The starting design is a 77-residue minibinder modelled with its first strand paired against a strand of the target, the 26 kDa cytochrome c3 of Desulfomicrobium norvegicum.

Target sequence: ETFEIPESVTMSPKQFEGYTPKKGDVTFNHASHMDIACQQCHHTVPDTYTIESCMTEGCHDNIKERTEISSVYRTFHTTKDSEKSCVGCHRELKRQGPSDAPLACNSCHVQ

Starting binder: QIYLKIVERGDFVFLLAFKEKTSKTPLYIEAIDRKTNRAILIENGEFKEITFIKRLNEKSQKEAIRLAKEIVKELQQ

In silico complex, binder last:
Amino acid sequence: ETFEIPESVTMSPKQFEGYTPKKGDVTFNHASHMDIACQQCHHTVPDTYTIESCMTEGCHDNIKERTEISSVYRTFHTTKDSEKSCVGCHRELKRQGPSDAPLACNSCHVQ
Amino acid sequence: QIYLKIVERGDFVFLLAFKEKTSKTPLYIEAIDRKTNRAILIENGEFKEITFIKRLNEKSQKEAIRLAKEIVKELQQ
Repeated sequence: ETFEIPESVTMSPKQFEGYTPKKGDVTFNHASHMDIACQQCHHTVPDTYTIESCMTEGCHDNIKERTEISSVYRTFHTTKDSEKSCVGCHRELKRQGPSDAPLACNSCHVQ
Repeated sequence: QIYLKIVERGDFVFLLAFKEKTSKTPLYIEAIDRKTNRAILIENGEFKEITFIKRLNEKSQKEAIRLAKEIVKELQQ
């Protein structure tokens, strides 16, 4: 099976019924992450042989809790070394040296 | 746009990235050891360092490269 990988993806919790986002959508750019192993973000690939959105039903689809592993918020913002997230990775890059990877809230979220 | 094919071979899962849907020559290949989730990226038949994921050991790296070449050859037949 062949998976199409778009150059950019809009990530929004608006897909969850009844949820009113406090911040804007995040546009993720695959083109700027092509030097990173796909498994680094798509961590279930070696078990499922599929590429799926992080917010797929049954995966990270919990908009009510911020600390649960199923949490949408935690998935993107955790800074723990044992977990993968946008913020965690971008913080590590800045710790290692100069980096253009965004870290400010409004650098990721559309206003 | 990138197209991925996923191939299981030996102890590894291979993700083959293509620029075009009909291409038979991948831009790069990610080889993942299913037991350890350690990986390498292979570009133009050469090892590429992976930021943030621990690499395969040398023995597994050589085997992954060998199998990746076989998979590409099969696609091009």

Binder Ile2 and Leu4 form backbone hydrogen bonds with target Ile5 and Phe3, while the other strands and a loop lie mainly along target Met34 to Tyr49. Every verdict on binding here is computed from predicted structures, with nothing measured. Each variant changes the reference, the best binder so far.

## Positions 6 and 13

What happens on changing isoleucine 6 to leucine and valine 13 to asparagine? Computed binding goes down. Leu6 loses target Thr50, and Asn13 puts a polar group beside target Tyr49. Both form new hydrogen bonds, which apparently cannot make up for a poorer nonpolar fit.

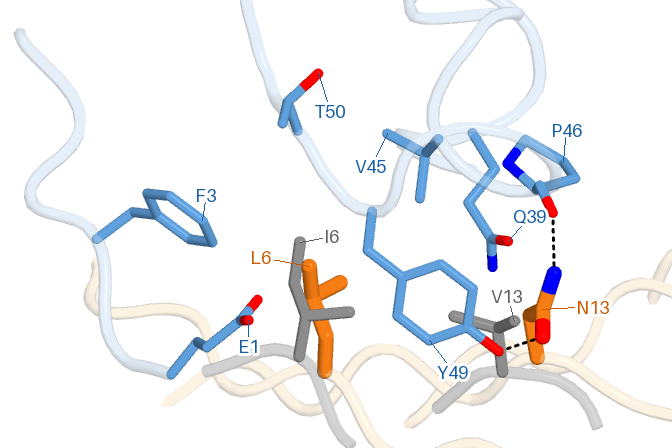
Isoleucine 6 to leucine and valine 13 to asparagine, with old side chains gray, new ones orange, and target residues including Phe3, Tyr49 and Thr50 blue. Each close-up shows one of several predicted models, with close polar atoms joined by dashes; the discussion ignores those that don't recur across predictions.

## Positions 30 and 53

How about glutamate 30 to serine with isoleucine 53 to threonine? The prediction is essentially unchanged, and the reference stays. The short Ser30 gives up hydrogen bonds to the backbone of target Cys38 and Gln39, while Thr53 hydrogen-bonds to target Gln40. The contacts do not explain why the losses cost so little.

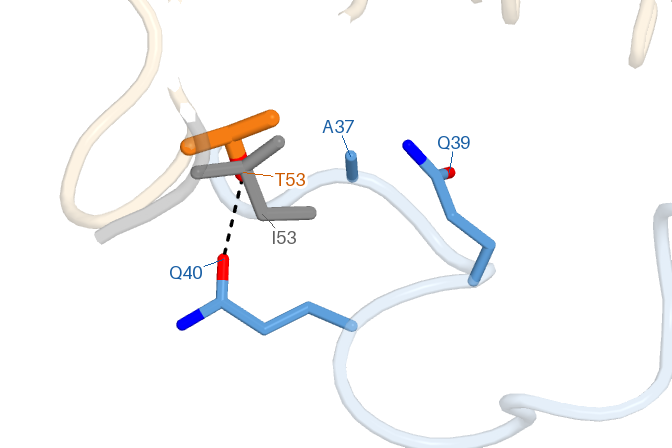
Isoleucine 53 to threonine, near target Ala37, Gln39 and Gln40.

## Positions 37 and 53

What do two new charges do, asparagine 37 to arginine and isoleucine 53 to aspartate? This variant is predicted to bind better and becomes the reference. From the fourth strand, Arg37 forms a salt bridge with target Asp47, hydrogen-bonds to the target's His43 backbone and lies against its Pro46. Asp53 loses contacts, so arginine is the likelier contributor, though it is not tested alone.

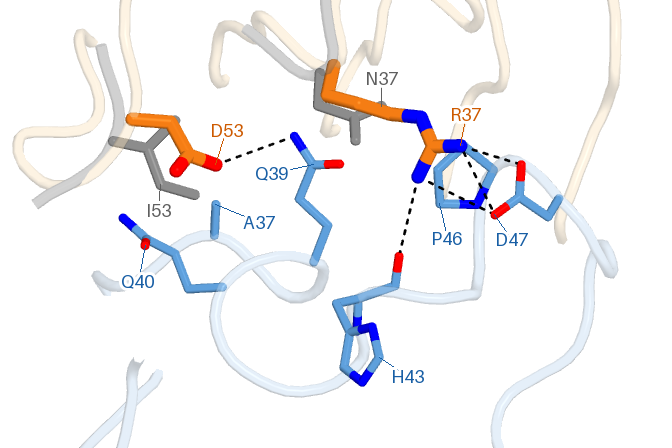
Asparagine 37 to arginine and isoleucine 53 to aspartate, with target Gln40, His43, Pro46 and Asp47.

## Positions 2, 17 and 53

Where do isoleucine 2 to asparagine, alanine 17 to isoleucine and aspartate 53 to isoleucine lead? To a predicted gain, and all three carry forward. Asn2 keeps the strand pairing and shifts from target Met34 to Ile5, which the larger Ile17 now also reaches. Ile53 regains target Gln39. Better burial of target Ile5 may help, but the contributions cannot be separated.

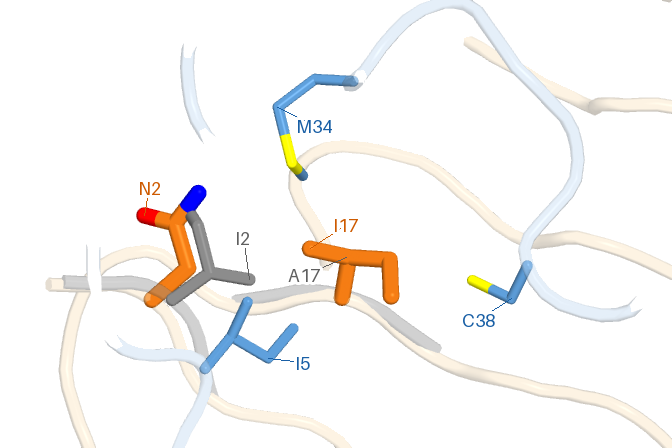
Isoleucine 2 to asparagine and alanine 17 to isoleucine, around target Ile5 and Met34.

## Position 32

How does isoleucine 32 to tyrosine fare? It is computed to be unfavorable. Tyr32, on the third strand, touches the same target residues, Gln39 and Pro46, while contacts elsewhere come and go. Perhaps the bulky ring shifts how the binder sits.

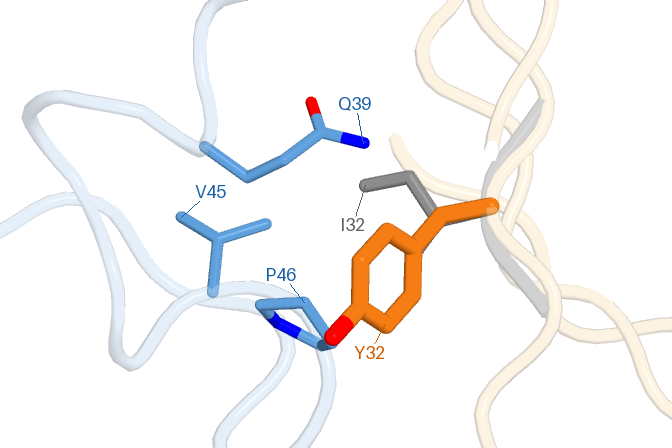
Isoleucine 32 to tyrosine, beside target Gln39 and Pro46.

## Positions 2 and 50

What follows from asparagine 2 to histidine with isoleucine 50 to aspartate? The pair comes out behind in the prediction. His2 preserves the strand pairing and adds target Met34, but Asp50 only grazes target Ala37. Its negative charge near target Asp35 may be a liability.

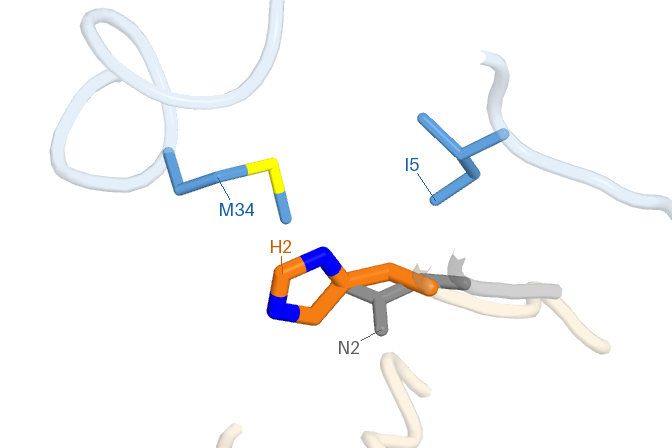
Asparagine 2 to histidine, with target Ile5 and Met34.

## Positions 4, 13 and 53

And leucine 4 to threonine, valine 13 to leucine and isoleucine 53 to threonine together? The result is a slight predicted loss. Thr4 keeps its backbone bond but no longer reaches target Ile51, possibly leaving a hydrophobic patch underfilled. Leu13 trades target Pro46 for Val45, and Thr53 swaps packing for a hydrogen bond to target Gln40.

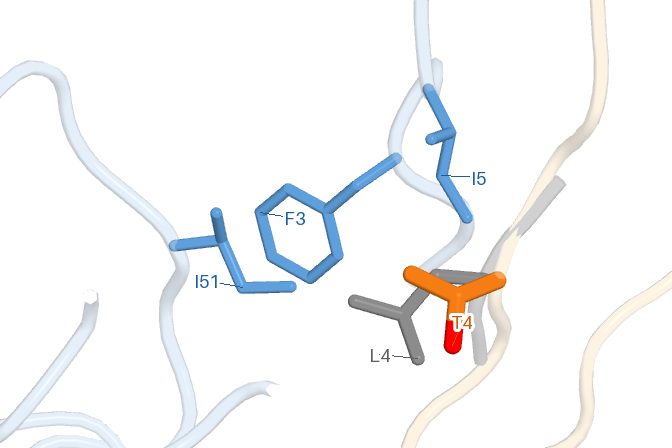
Leucine 4 to threonine, among target Phe3, Ile5 and Ile51.

## Positions 4 and 53

What if the changes are leucine 4 to tryptophan and isoleucine 53 to histidine? The variant is predicted to bind worse. Trp4 retains leucine's partners, yet binder Gln1, Asn2 and Lys5 each lose a contact, suggesting that the large ring disturbs the strand. His53 adds hydrogen bonds to target Gln39 and Gln40, and either change could be responsible.

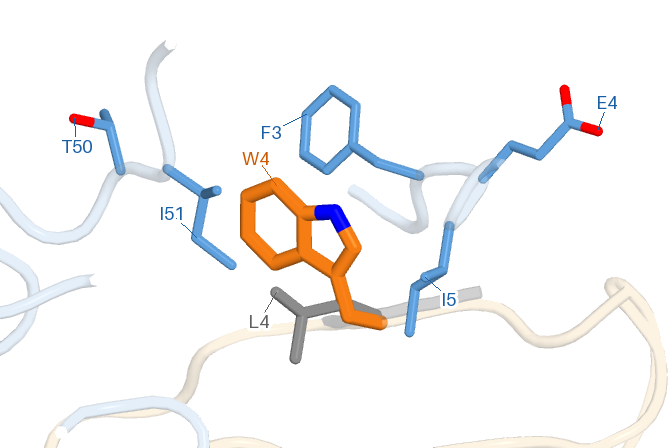
Leucine 4 to tryptophan, near target Phe3, Ile5 and Ile51.

## Positions 37 and 52

How do arginine 37 to serine and phenylalanine 52 to tyrosine compare with the reference? They come out behind in the prediction. Ser37 keeps the backbone bond to target Gln39 but loses target His43, Pro46 and Asp47, as expected of a short, neutral side chain. Tyr52 also leaves target Cys89.

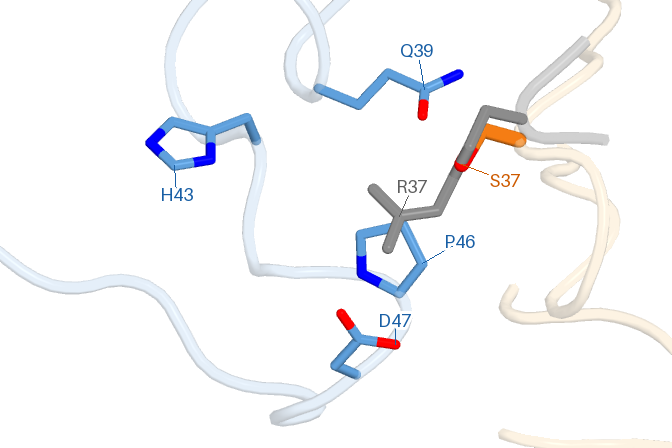
Arginine 37 to serine, with target His43, Pro46 and Asp47.

## Position 52

What does phenylalanine 52 to leucine do? Computed binding holds about level, and the reference keeps phenylalanine. Leu52 gives up packing against target Gln40 and Cys89 but bonds to that glutamine through its backbone. This loop position seems not to need a ring.

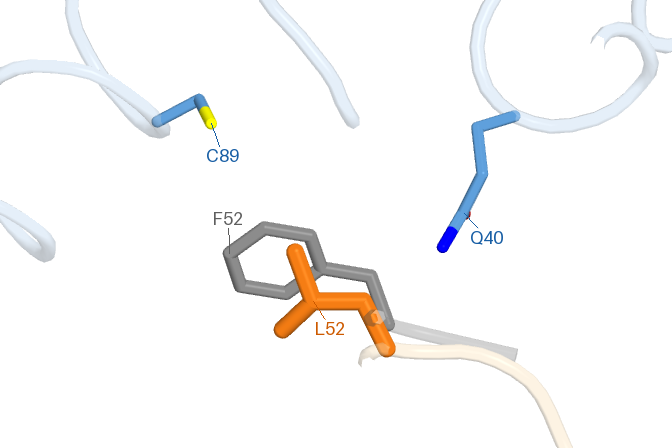
Phenylalanine 52 to leucine, beside target Gln40 and Cys89.

## Positions 21, 32 and 37

What comes of lysine 21 to asparagine, isoleucine 32 to tyrosine and arginine 37 to lysine? A predicted loss. Position 21 has no stable target contact either way, and Tyr32 is already unfavorable alone. Lys37 holds none of arginine's contacts, hinting that positive charge alone cannot replace arginine's broad hydrogen-bonding tip.

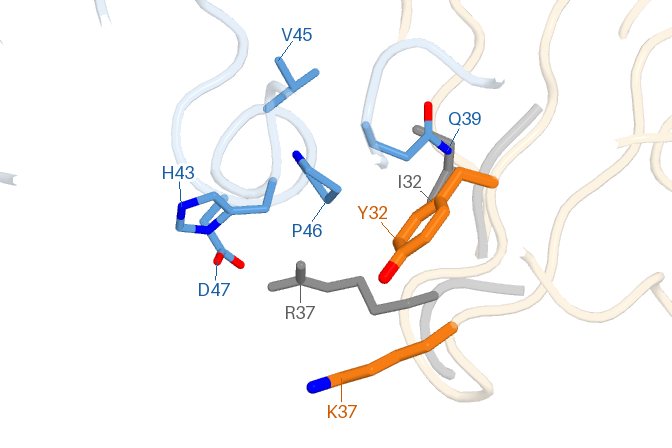
Isoleucine 32 to tyrosine and arginine 37 to lysine, near target Gln39, Pro46 and Asp47.

## Position 3

How does the design respond to tyrosine 3 to asparagine? Predicted binding hardly moves, so tyrosine stays. Asn3 merely brushes target Thr2 and Glu4, where the ring rests in the reference, suggesting that this packing contributes little.

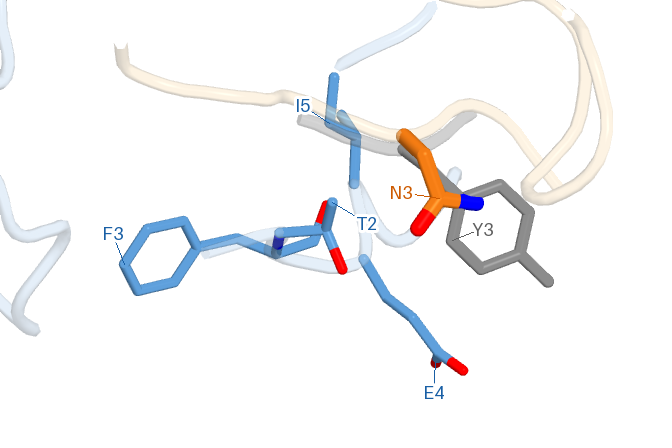
Tyrosine 3 to asparagine, alongside target Thr2 to Ile5.

## Positions 2 and 37

What about asparagine 2 to valine with arginine 37 to serine? This combination is computed to be unfavorable. Val2 keeps the same contacts with target Ile5, whereas Ser37 again forfeits the salt bridge to target Asp47 and its neighboring contacts, making it the likelier cause.

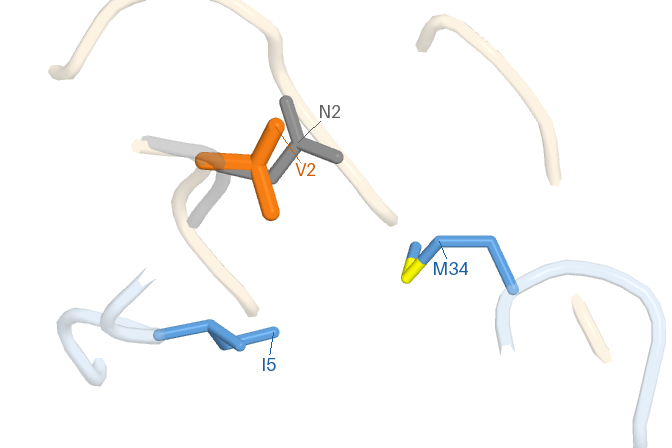
Asparagine 2 to valine, near target Ile5 and Met34.

## Position 1

What is the effect of glutamine 1 to arginine, at the tip of the chain? Computed binding goes down. Arg1 retains a backbone bond to target Glu7 but loses glutamine's hydrogen bond and packing with target Glu4. No salt bridge appears despite these nearby acids, so fit may matter more than charge.

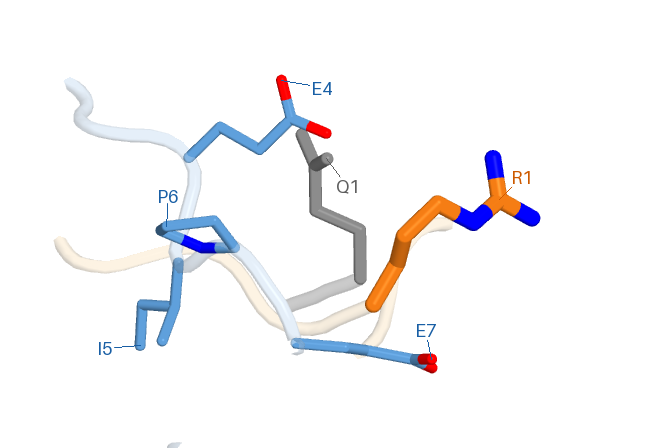
Glutamine 1 to arginine, with target Glu4, Pro6 and Glu7.

## Position 50

Where does isoleucine 50 to alanine land? It comes out slightly ahead in the prediction and is kept. Ala50 gives up target Ala37, but binder Thr51 gains a backbone-to-backbone bond with target Asp35, and binder Phe52 bonds to target Gln40 and meets target Leu93. The smaller side chain may let the loop settle closer.

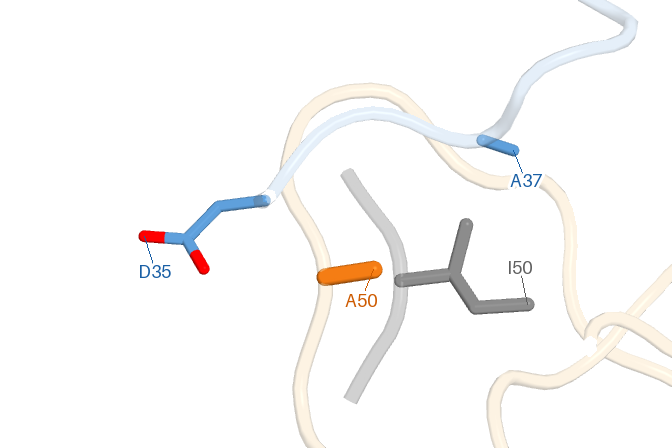
Isoleucine 50 to alanine, beside target Asp35 and Ala37.

## What the predictions favor

The best design overall is this last variant, differing from the start by Asn2, Ile17, Arg37 and Ala50. It is predicted to bind far better than the start, with moderate confidence in the modelled interface.

Final binder: QNYLKIVERGDFVFLLIFKEKTSKTPLYIEAIDRKTRRAILIENGEFKEATFIKRLNEKSQKEAIRLAKEIVKELQQ

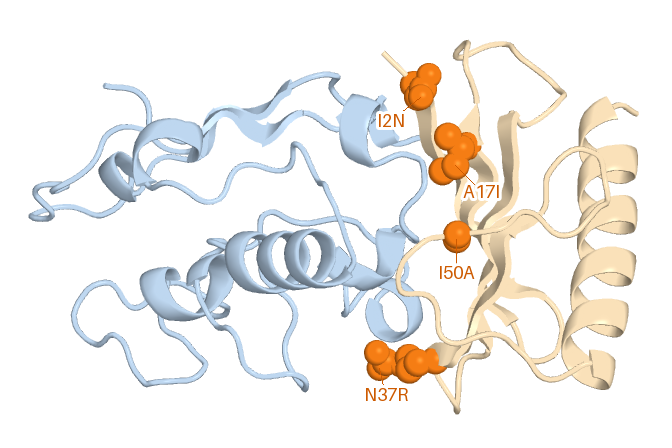
The final complex, with the target pale blue, the binder pale orange and side chains that differ from the start as orange spheres.

The predictions favor a binder strand paired with target Phe3 and Ile5, with glutamine at binder position 1 facing target Glu4. Medium-sized aliphatic side chains at binder positions 4, 6, 13 and 17 appear to suit target Phe3, Ile5, Tyr49 and Ile51, although that evidence comes from combined changes. So does the case for Asn2, and for Arg37 reaching target Asp47. Single changes favor isoleucine over tyrosine at binder position 32 and, slightly, alanine over isoleucine at 50, while positions 3 and 52 tolerate the smaller residues tried.

On the binder, the predictions argue against Arg1 and Tyr32 and, less directly, against Trp4, Asp50 and replacing Arg37. Nor do they reliably reward extra hydrogen bonds when existing contacts are lost in exchange.